# Fitting a helical minibinder to a DUF7768 domain-containing protein

This site on the target, a DUF7768 domain-containing protein, poses a problem of mixed chemistry. Aromatic rings and aliphatic side chains lie beside charged groups, spread over a helix and nearby loops. A binder has to cover the nonpolar surface while offering partners to the polar groups that it takes away from water.

Target sequence: MAEFNHVAKDLQQDKKVVFTAQSCKNFHQRMLICKHAFEQGAVPVNPFNLFGYFLYELVDRDLVRSGNNNLMKRCDELWVYGEISDGVLAEIQMFKESGKPLRFFDISNLPAEVKEISKKNLVFEDNIKQYKGSI

Starting minibinder, 64 residues in three helices: MTRTERKYAYQQMKDLVWMLEQAEDDGDEKSADETRAAMKKAINNAIAMGATPEFIQKLRRLMQ

Predicted structure:
Amino acid sequence: MAEFNHVAKDLQQDKKVVFTAQSCKNFHQRMLICKHAFEQGAVPVNPFNLFGYFLYELVDRDLVRSGNNNLMKRCDELWVYGEISDGVLAEIQMFKESGKPLRFFDISNLPAEVKEISKKNLVFEDNIKQYKGSI
Amino acid sequence: MTRTERKYAYQQMKDLVWMLEQAEDDGDEKSADETRAAMKKAINNAIAMGATPEFIQKLRRLMQ
Repeated sequence: MAEFNHVAKDLQQDKKVVFTAQSCKNFHQRMLICKHAFEQGAVPVNPFNLFGYFLYELVDRDLVRSGNNNLMKRCDELWVYGEISDGVLAEIQMFKESGKPLRFFDISNLPAEVKEISKKNLVFEDNIKQYKGSI
Repeated sequence: MTRTERKYAYQQMKDLVWMLEQAEDDGDEKSADETRAAMKKAINNAIAMGATPEFIQKLRRLMQ
């Protein structure tokens, strides 16, 4: 019996799986965000690459958010890209409860670079600036 | 600009056009203005990366 082989069977090494949190305002950057995570040796779970822009409202947006939360809790780490929106802040707060690592990235210079930053240098959207101390 | 970079820039502009349409349909002027600013930035980034005038015109036609 001939054994079936494929190059994909050679690519089974374990890697970290990370939830790539981003504001919906950066939807157009989702592929470059995933590119960065791959280049860092991780496997990105990006909600906007998986479901597009809230599945284009084919279902209730809260169903998509629930799906994102379920995926996030299965991830090894949370990698936060760009400005902190209210949705991203909620994800940070929920993920902190797990005790798993969080990392933060400035994407203001895409496509040229992605730069890791400390949480002290995070940019919060105007409507949630009062919550800077909560993370 | 490489062939892959052009493909990504084109898809990025298509995303921005769709986002603008949604903001306008919702009457969300702040999001619409932010999206238009992002479109302008995308054009400027393509120019900085060495895009030809022909490719820049292709991107601008999407923005209509």

All structures and binding effects described here are computed predictions, and none is an experimental measurement. Each variant is made from the incumbent, the best design so far, and compared with it. Substitutions always refer to the binder.

## The tyrosine pair and the proline loop

The first variant combines p.Trp18Phe and p.Asn45Asp. In the starting binder, Trp18 on helix 1 rests against target Tyr53 and Tyr56, while Asn45 on helix 2 lies against target Pro111.

The predicted effect is strongly positive, and the variant becomes the incumbent. Phe18 and Asp45 keep the same partners, while the hydrogen bond from binder Lys41 moves from the backbone of target Ser108 to that of Leu110. The smaller ring may fit the tyrosines better, or the new carboxylate may help position Lys41, one helical turn away. Neither substitution can be credited alone.

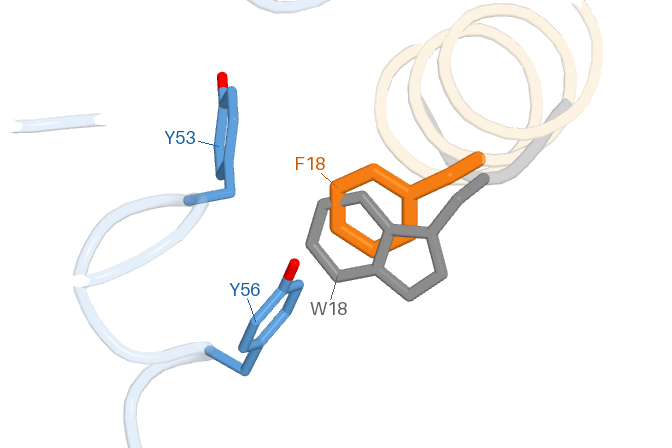
The p.Trp18Phe substitution beside target Tyr53 and Tyr56, with the old side chain in gray, the new one in orange and target residues in blue. Dashes in these pictures mark polar contacts in a single prediction; the description keeps to bonds found in a majority of the models.

## Around the target's Phe27 and His28

Next come p.Leu20Ala on helix 1 and p.Ala42Val on helix 2. Neither original residue has a lasting contact with the target.

This variant ranks lower and is set aside. The new residues also stay clear of the target, yet binder Gln11 loses target Met31, binder Met19 loses target His28, and binder Met49 settles against target Pro111. Altered packing within the binder may be reaching its binding face.

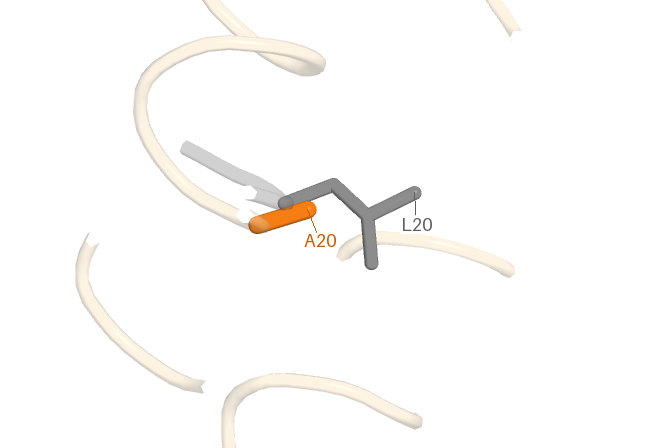
The p.Leu20Ala substitution, with no target residue near enough to be drawn.

The pair p.Leu16Tyr and p.Lys41Arg changes a leucine on helix 1 that leans on target His28, along with the lysine that bonds to the backbone of target Leu110.

The predicted effect is strongly negative. No reliable bound arrangement emerges, so the new contacts cannot be described. Both replacements are bulkier, which makes crowding plausible at either position.

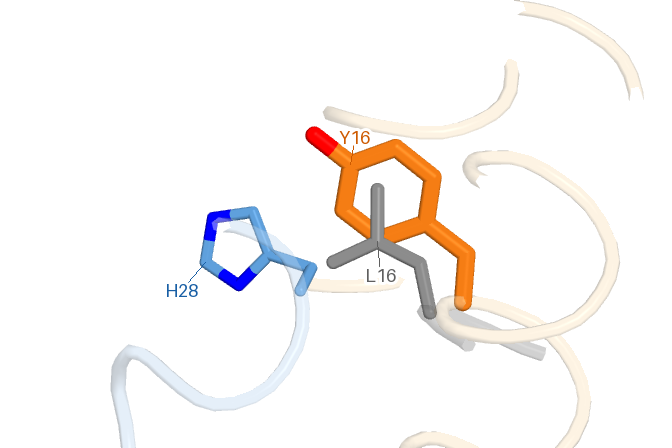
The p.Leu16Tyr substitution with target His28.

Another variant carries p.Met49Ala and p.Arg60Lys. Met49 on helix 2 only grazes target Pro111, and Arg60 on helix 3 has no regular partner on the target.

Its rank is essentially unchanged, and the incumbent stays. Neither Ala49 nor Lys60 engages the target. Giving up a marginal contact and exchanging one positive side chain for another apparently costs little.

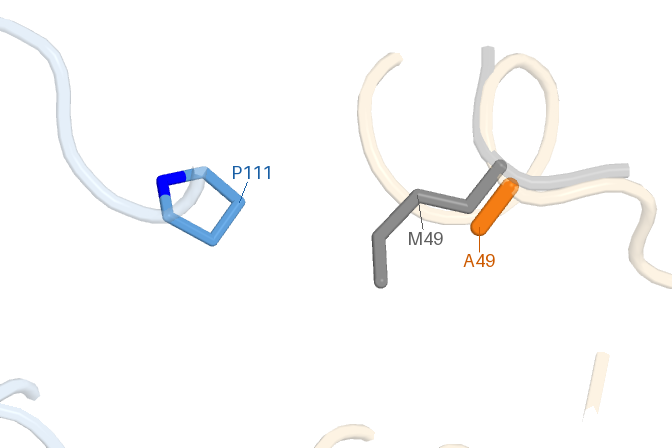
The p.Met49Ala substitution near target Pro111.

The single substitution p.Met19Asp replaces a helix 1 methionine that lies across target Lys25, Phe27 and His28.

The variant ranks far lower, and its position on the target cannot be modelled with confidence. Methionine offers a flexible nonpolar surface to rings and to the hydrocarbon stem of a lysine. A short aspartate probably loses that packing and adds a charge that is costly to shield from water, even with a lysine nearby.

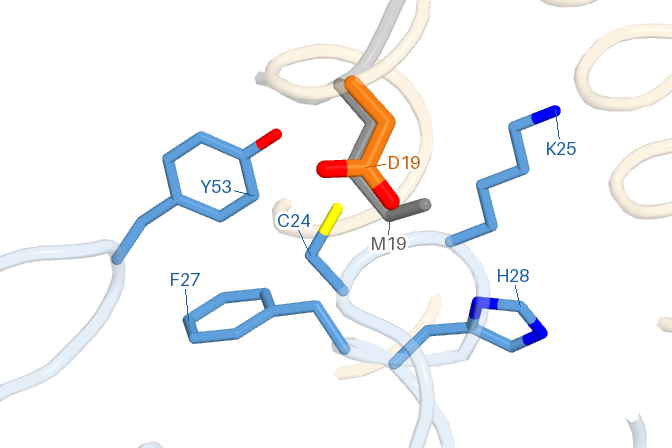
The p.Met19Asp substitution among target Cys24, Lys25, Phe27, His28 and Tyr53.

## The loop backbone facing helix 2

In p.Lys41His with p.Met49Arg, both positions face the same target loop. Binder Lys41 donates a hydrogen bond to the backbone of target Leu110, and binder Met49 brushes target Pro111.

Together they have a large negative predicted effect. His41 makes only glancing contact with Leu110, without the hydrogen bond, and Arg49 hardly reaches Pro111. Histidine may be too short to stand in for lysine, although the arginine could share the blame.

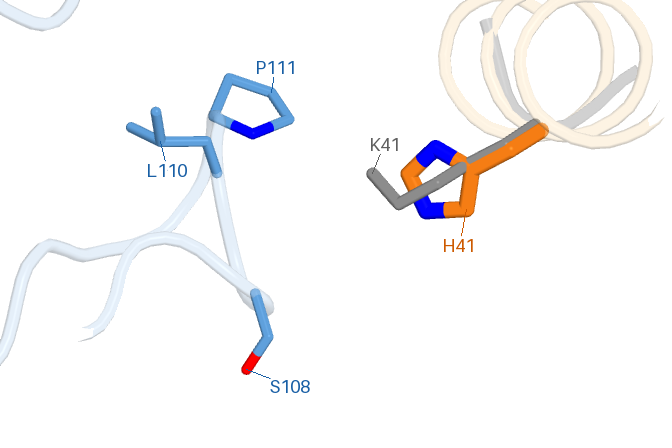
The p.Lys41His substitution beside target Ser108, Leu110 and Pro111.

With p.Lys41Ser, the lysine bonded to target Leu110 is changed on its own.

The result ranks far lower, and the binder shifts on the target. Ser41 now touches and hydrogen-bonds to target His28. Binder Gln12 and Gln22 gain hydrogen bonds to target Arg30 and Glu57, respectively, and binder Met19 trades target Lys25 for Tyr53. Packing is lost between binder Gln11 and target Met31, and between binder Asp15 and target His28. The long lysine seems to hold the binder in register with the loop, and the new hydrogen bonds do not make up for its removal.

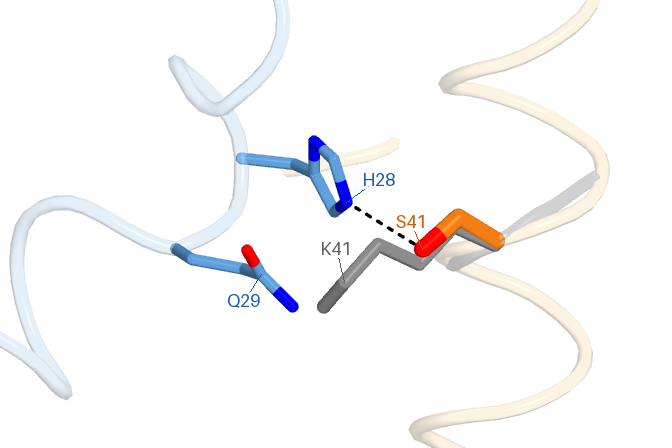
The p.Lys41Ser substitution near target His28 and Gln29, with the old binder laid onto the new pose.

## The polar center and its surroundings

The substitutions p.Asp15Thr and p.Met19Leu sit one turn apart on helix 1. Asp15 lies against target Phe27 and His28 and forms a salt bridge with target Arg30, while Met19 covers target Lys25, Phe27 and His28.

Their predicted effect is strongly negative. Thr15 keeps the ring contacts but offers Arg30 only a hydrogen bond. Leu19 touches target Tyr53 in place of Lys25, binder Phe18 gains target Phe27, and binder Gln11 loses target Met31. Losing the charge pair is a likely cost, but it cannot be separated from the change of shape at position 19.

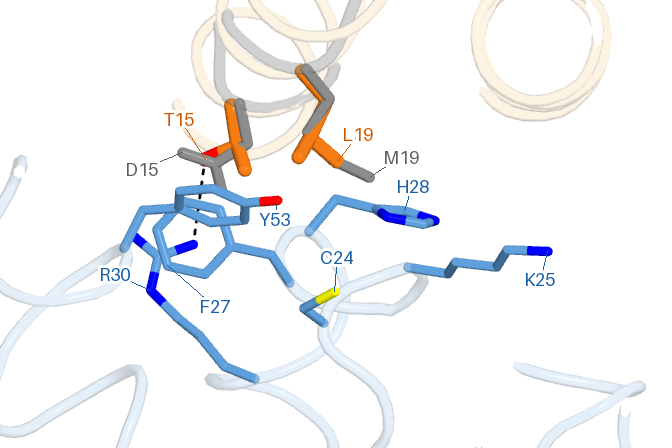
The p.Met19Leu and p.Asp15Thr substitutions with target Lys25, Phe27, His28, Arg30 and Tyr53.

The next variant joins p.Asp15Glu to p.Lys30Glu. In the incumbent, Asp15 pairs with target Arg30, and Lys30 on helix 2 forms a salt bridge with target Asp126.

It ranks far lower. Glu15 retains the salt bridge and ring contacts, whereas Glu30 puts a negative charge beside target Asp126. Binder Gln11 also parts from target Met31. Repulsion is the most visible explanation, though the extra length of Glu15 might strain the central fit as well.

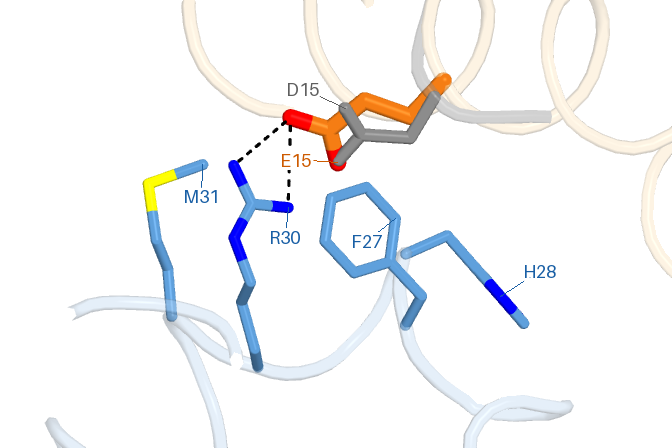
The p.Asp15Glu substitution among target Phe27, His28, Arg30 and Met31.

Combining p.Leu20Ala with p.Ser31Lys alters residues on helices 1 and 2 that make no persistent target contact.

Here the predicted effect is negative. Ala20 remains out of contact, and Lys31 just skims target Cys24 and Tyr53. These contacts do not explain the decline. Both variants containing p.Leu20Ala so far rank lower, which hints that the leucine supports the binder's fold.

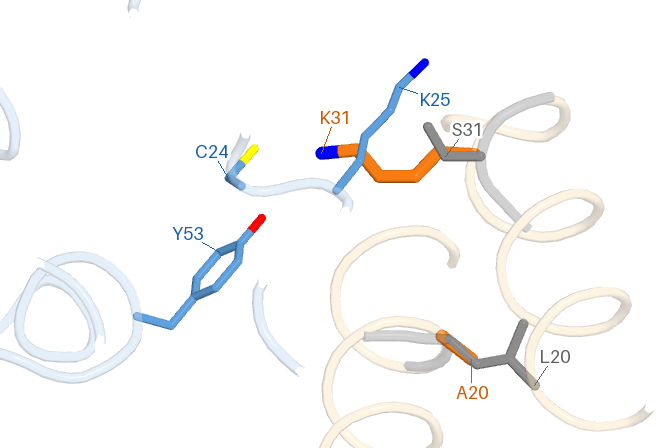
The p.Ser31Lys and p.Leu20Ala substitutions, shown with target Cys24, Lys25 and Tyr53.

On helix 1, p.Gln12Met accompanies p.Met19Gly. Gln12 touches target His28 and hydrogen-bonds to target Gln29, and Met19 spans target Lys25, Phe27 and His28.

The combination ranks lower than the incumbent. Met12 contacts target His28 and Leu32 but lacks the bond to Gln29, while Gly19 has no side chain to offer. Either loss could matter, as could glycine's tendency to loosen a helix. The decline is milder than with p.Met19Asp, suggesting that an acid at position 19 does more harm than a gap.

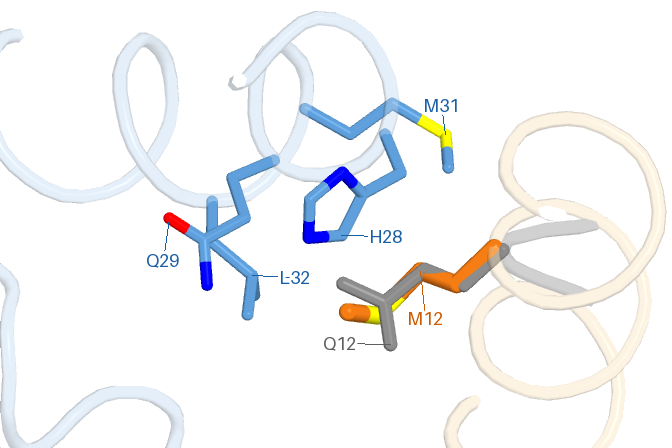
The p.Gln12Met substitution beside target His28, Gln29, Met31 and Leu32.

## Along the target helix from Leu32 to His28

The substitution p.Tyr8Ile lies near the beginning of helix 1, where the incumbent's tyrosine rests on target Met31.

This variant ranks far higher and becomes the incumbent, carrying Ile8 forward with Phe18 and Asp45. Ile8 contacts both Met31 and Leu32 of the target. Elsewhere, binder Met49 closes onto target Pro111 and binder Met19 leaves target His28. A compact, branched hydrocarbon probably fits this aliphatic patch better than a long ring bearing a hydroxyl.

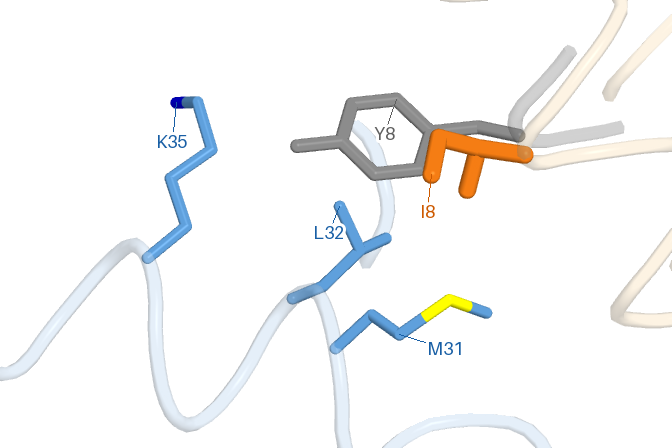
The p.Tyr8Ile substitution beside target Met31, Leu32 and Lys35.

In this background, p.Leu16Phe changes only the leucine next to target His28.

The predicted effect is large and negative. Phe16 still touches His28, but helix 2 loses its hold on the target loop: binder Lys41 no longer bonds to Leu110, and binder Asp45 and Met49 both leave Pro111. The ring may act as a wedge, preserving its own contact while displacing others.

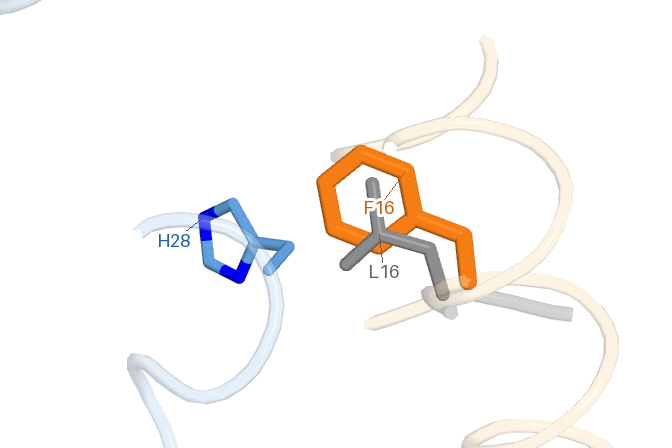
The p.Leu16Phe substitution next to target His28.

The pairing of p.Ile8Tyr and p.Leu20Ala replaces the isoleucine on target Met31 and Leu32 and shortens a leucine that has no stable target partner.

It ranks far lower. Tyr8 reaches the same residues, and Ala20 stays off the target. Binder Gln12 loses its bond to target Gln29, binder Met49 leaves target Pro111, and binder Met19 regains target His28. Reversing the favorable change at position 8 could account for much of the drop, leaving the share of p.Leu20Ala uncertain.

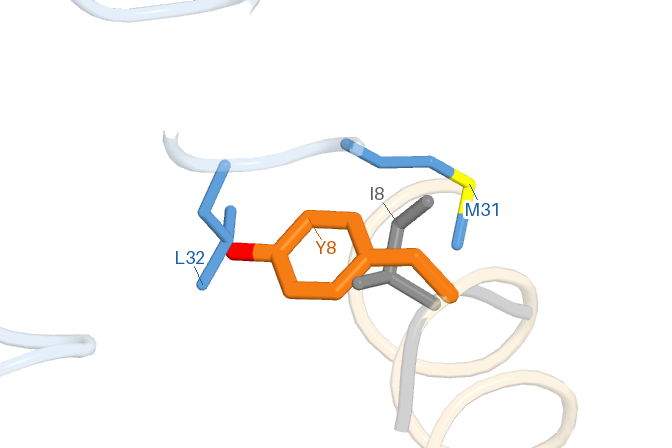
The p.Ile8Tyr substitution with target Met31 and Leu32.

With p.Leu16His, a polar ring replaces the leucine that lies against target His28.

The predicted effect is negative. His16 keeps that contact, but binder Lys41 loses its bond to target Leu110 and binder Asp45 leaves target Pro111. Binder Met19 moves from target Lys25 to Tyr53. Since histidine and phenylalanine both disturb the loop contacts, the difficulty at position 16 is probably one of ring shape more than polarity.

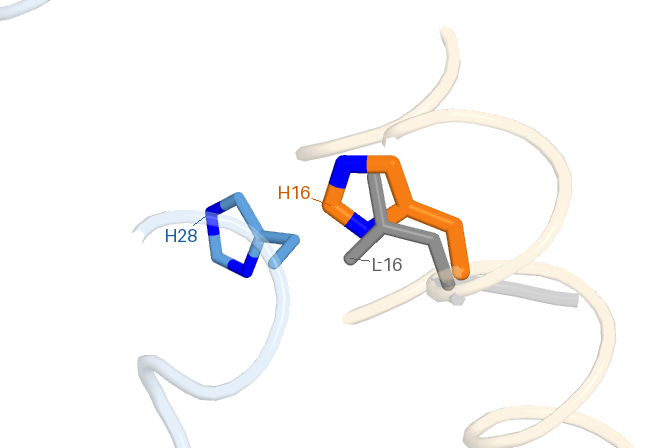
The p.Leu16His substitution next to target His28.

## Pro111 and the neighboring target helix

Now p.Met49Ala appears alone, in an incumbent whose Met49 sits against target Pro111.

The predicted effect is neutral, so the methionine is retained. Ala49 gives up the contact with no evident penalty. A contact can therefore be present in a model while contributing little to predicted binding.

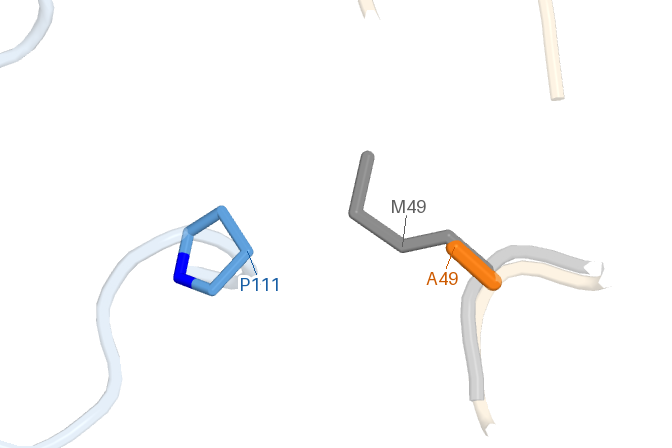
The p.Met49Ala substitution beside target Pro111.

The variant with p.Asp15Gln and p.Lys41Ile changes the aspartate that meets target Phe27, His28 and Arg30, together with the lysine bonded to target Leu110.

It ranks far lower and yields no dependable model of the complex. Glutamine cannot form a salt bridge, and an isoleucine side chain cannot donate a hydrogen bond. Both polar attachments are presumably compromised, though their separate costs are unknown.

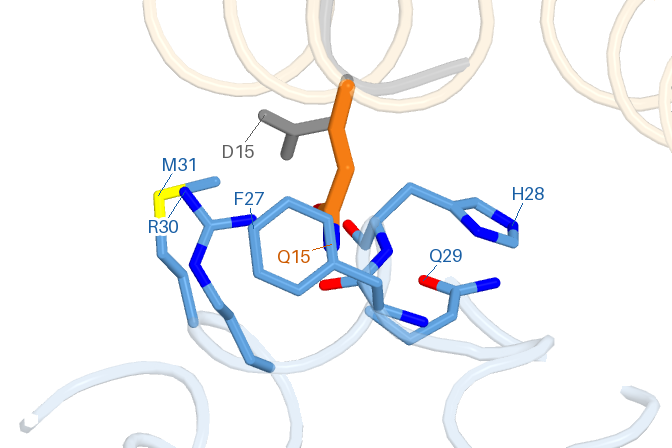
The p.Asp15Gln substitution with target Phe27, His28, Gln29, Arg30 and Met31, with the variant laid onto the earlier design's pose.

At position 8, p.Ile8Arg exchanges the branched side chain on target Met31 and Leu32 for a long, charged one.

The arginine variant ranks lower. Arg8 still touches both residues, but binder Gln12 loses a hydrogen bond to the backbone of target His28. Binder Met49 also leaves target Pro111, while binder Met19 gains His28. Arginine's hydrocarbon stem can supply some packing, but its length and charged tip probably suit this patch less well.

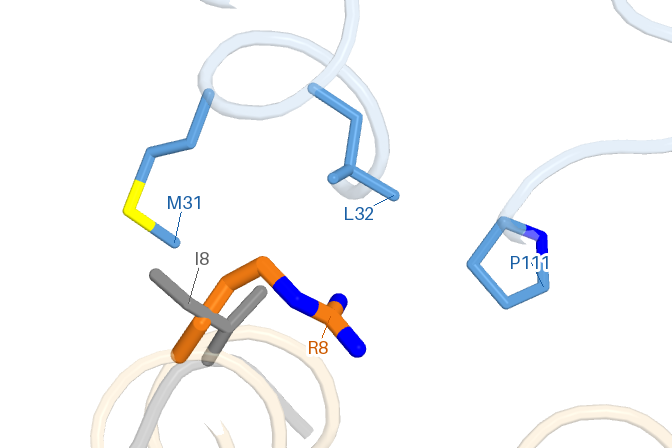
The p.Ile8Arg substitution with target Met31, Leu32 and Pro111.

The substitution p.Met49Leu puts a branched side chain in place of the methionine resting on target Pro111.

The ranking stays about level, and the incumbent is kept. Leu49 makes only faint contact with the proline, consistent with the tolerance already seen for alanine.

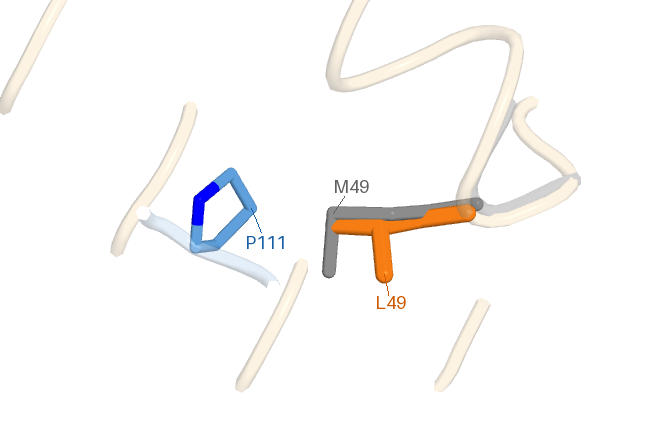
The p.Met49Leu substitution beside target Pro111.

## The whole interface

The best design overall carries p.Tyr8Ile, p.Trp18Phe and p.Asn45Asp. It ranks far higher than the start, and its interface is predicted with confidence.

Final sequence: MTRTERKIAYQQMKDLVFMLEQAEDDGDEKSADETRAAMKKAINDAIAMGATPEFIQKLRRLMQ

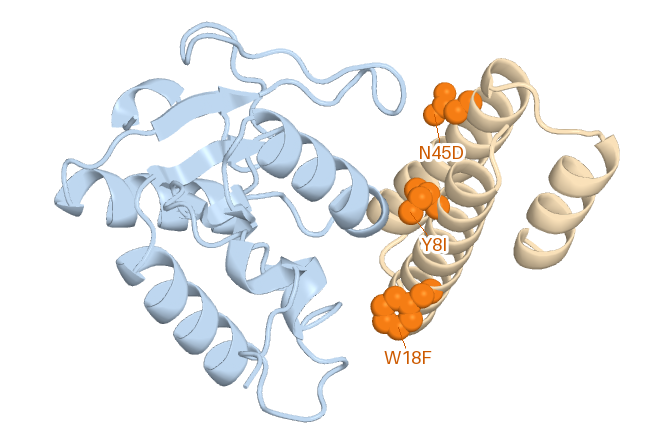
The whole final complex, with the target in pale blue, the binder in pale orange and the side chains that differ from the start as orange spheres.

Along helix 1, the predictions favor nonpolar side chains of particular shapes: isoleucine at position 8 for target Met31 and Leu32, leucine at 16 for target His28, and methionine at 19 for target Lys25 and Phe27. Binder Phe18, on the target's tyrosines, and Asp45, reaching from helix 2 to target Pro111, are favored as a pair.

Among polar contacts, the clearest preference is for lysine at 41, long enough to reach the backbone of target Leu110. Combined substitutions also support keeping binder Asp15 opposite target Arg30, binder Lys30 opposite target Asp126, and binder Gln12 beside target His28 and Gln29. Binder Gln11 on target Met31 and the salt bridge from binder Glu34 to target Lys25 complete the modelled interface, but neither position is varied.

The predictions disfavor rings at 16, tyrosine or arginine at 8, aspartate at 19 and a short side chain at 41. Less directly, they argue against an acid at 30 and against trimming binder Leu20. Position 49 accepts alanine or leucine with little change. Overall, the favored binder fits helix 1 closely to the target's nonpolar patches while keeping its charges paired and helix 2 within reach of the loop backbone.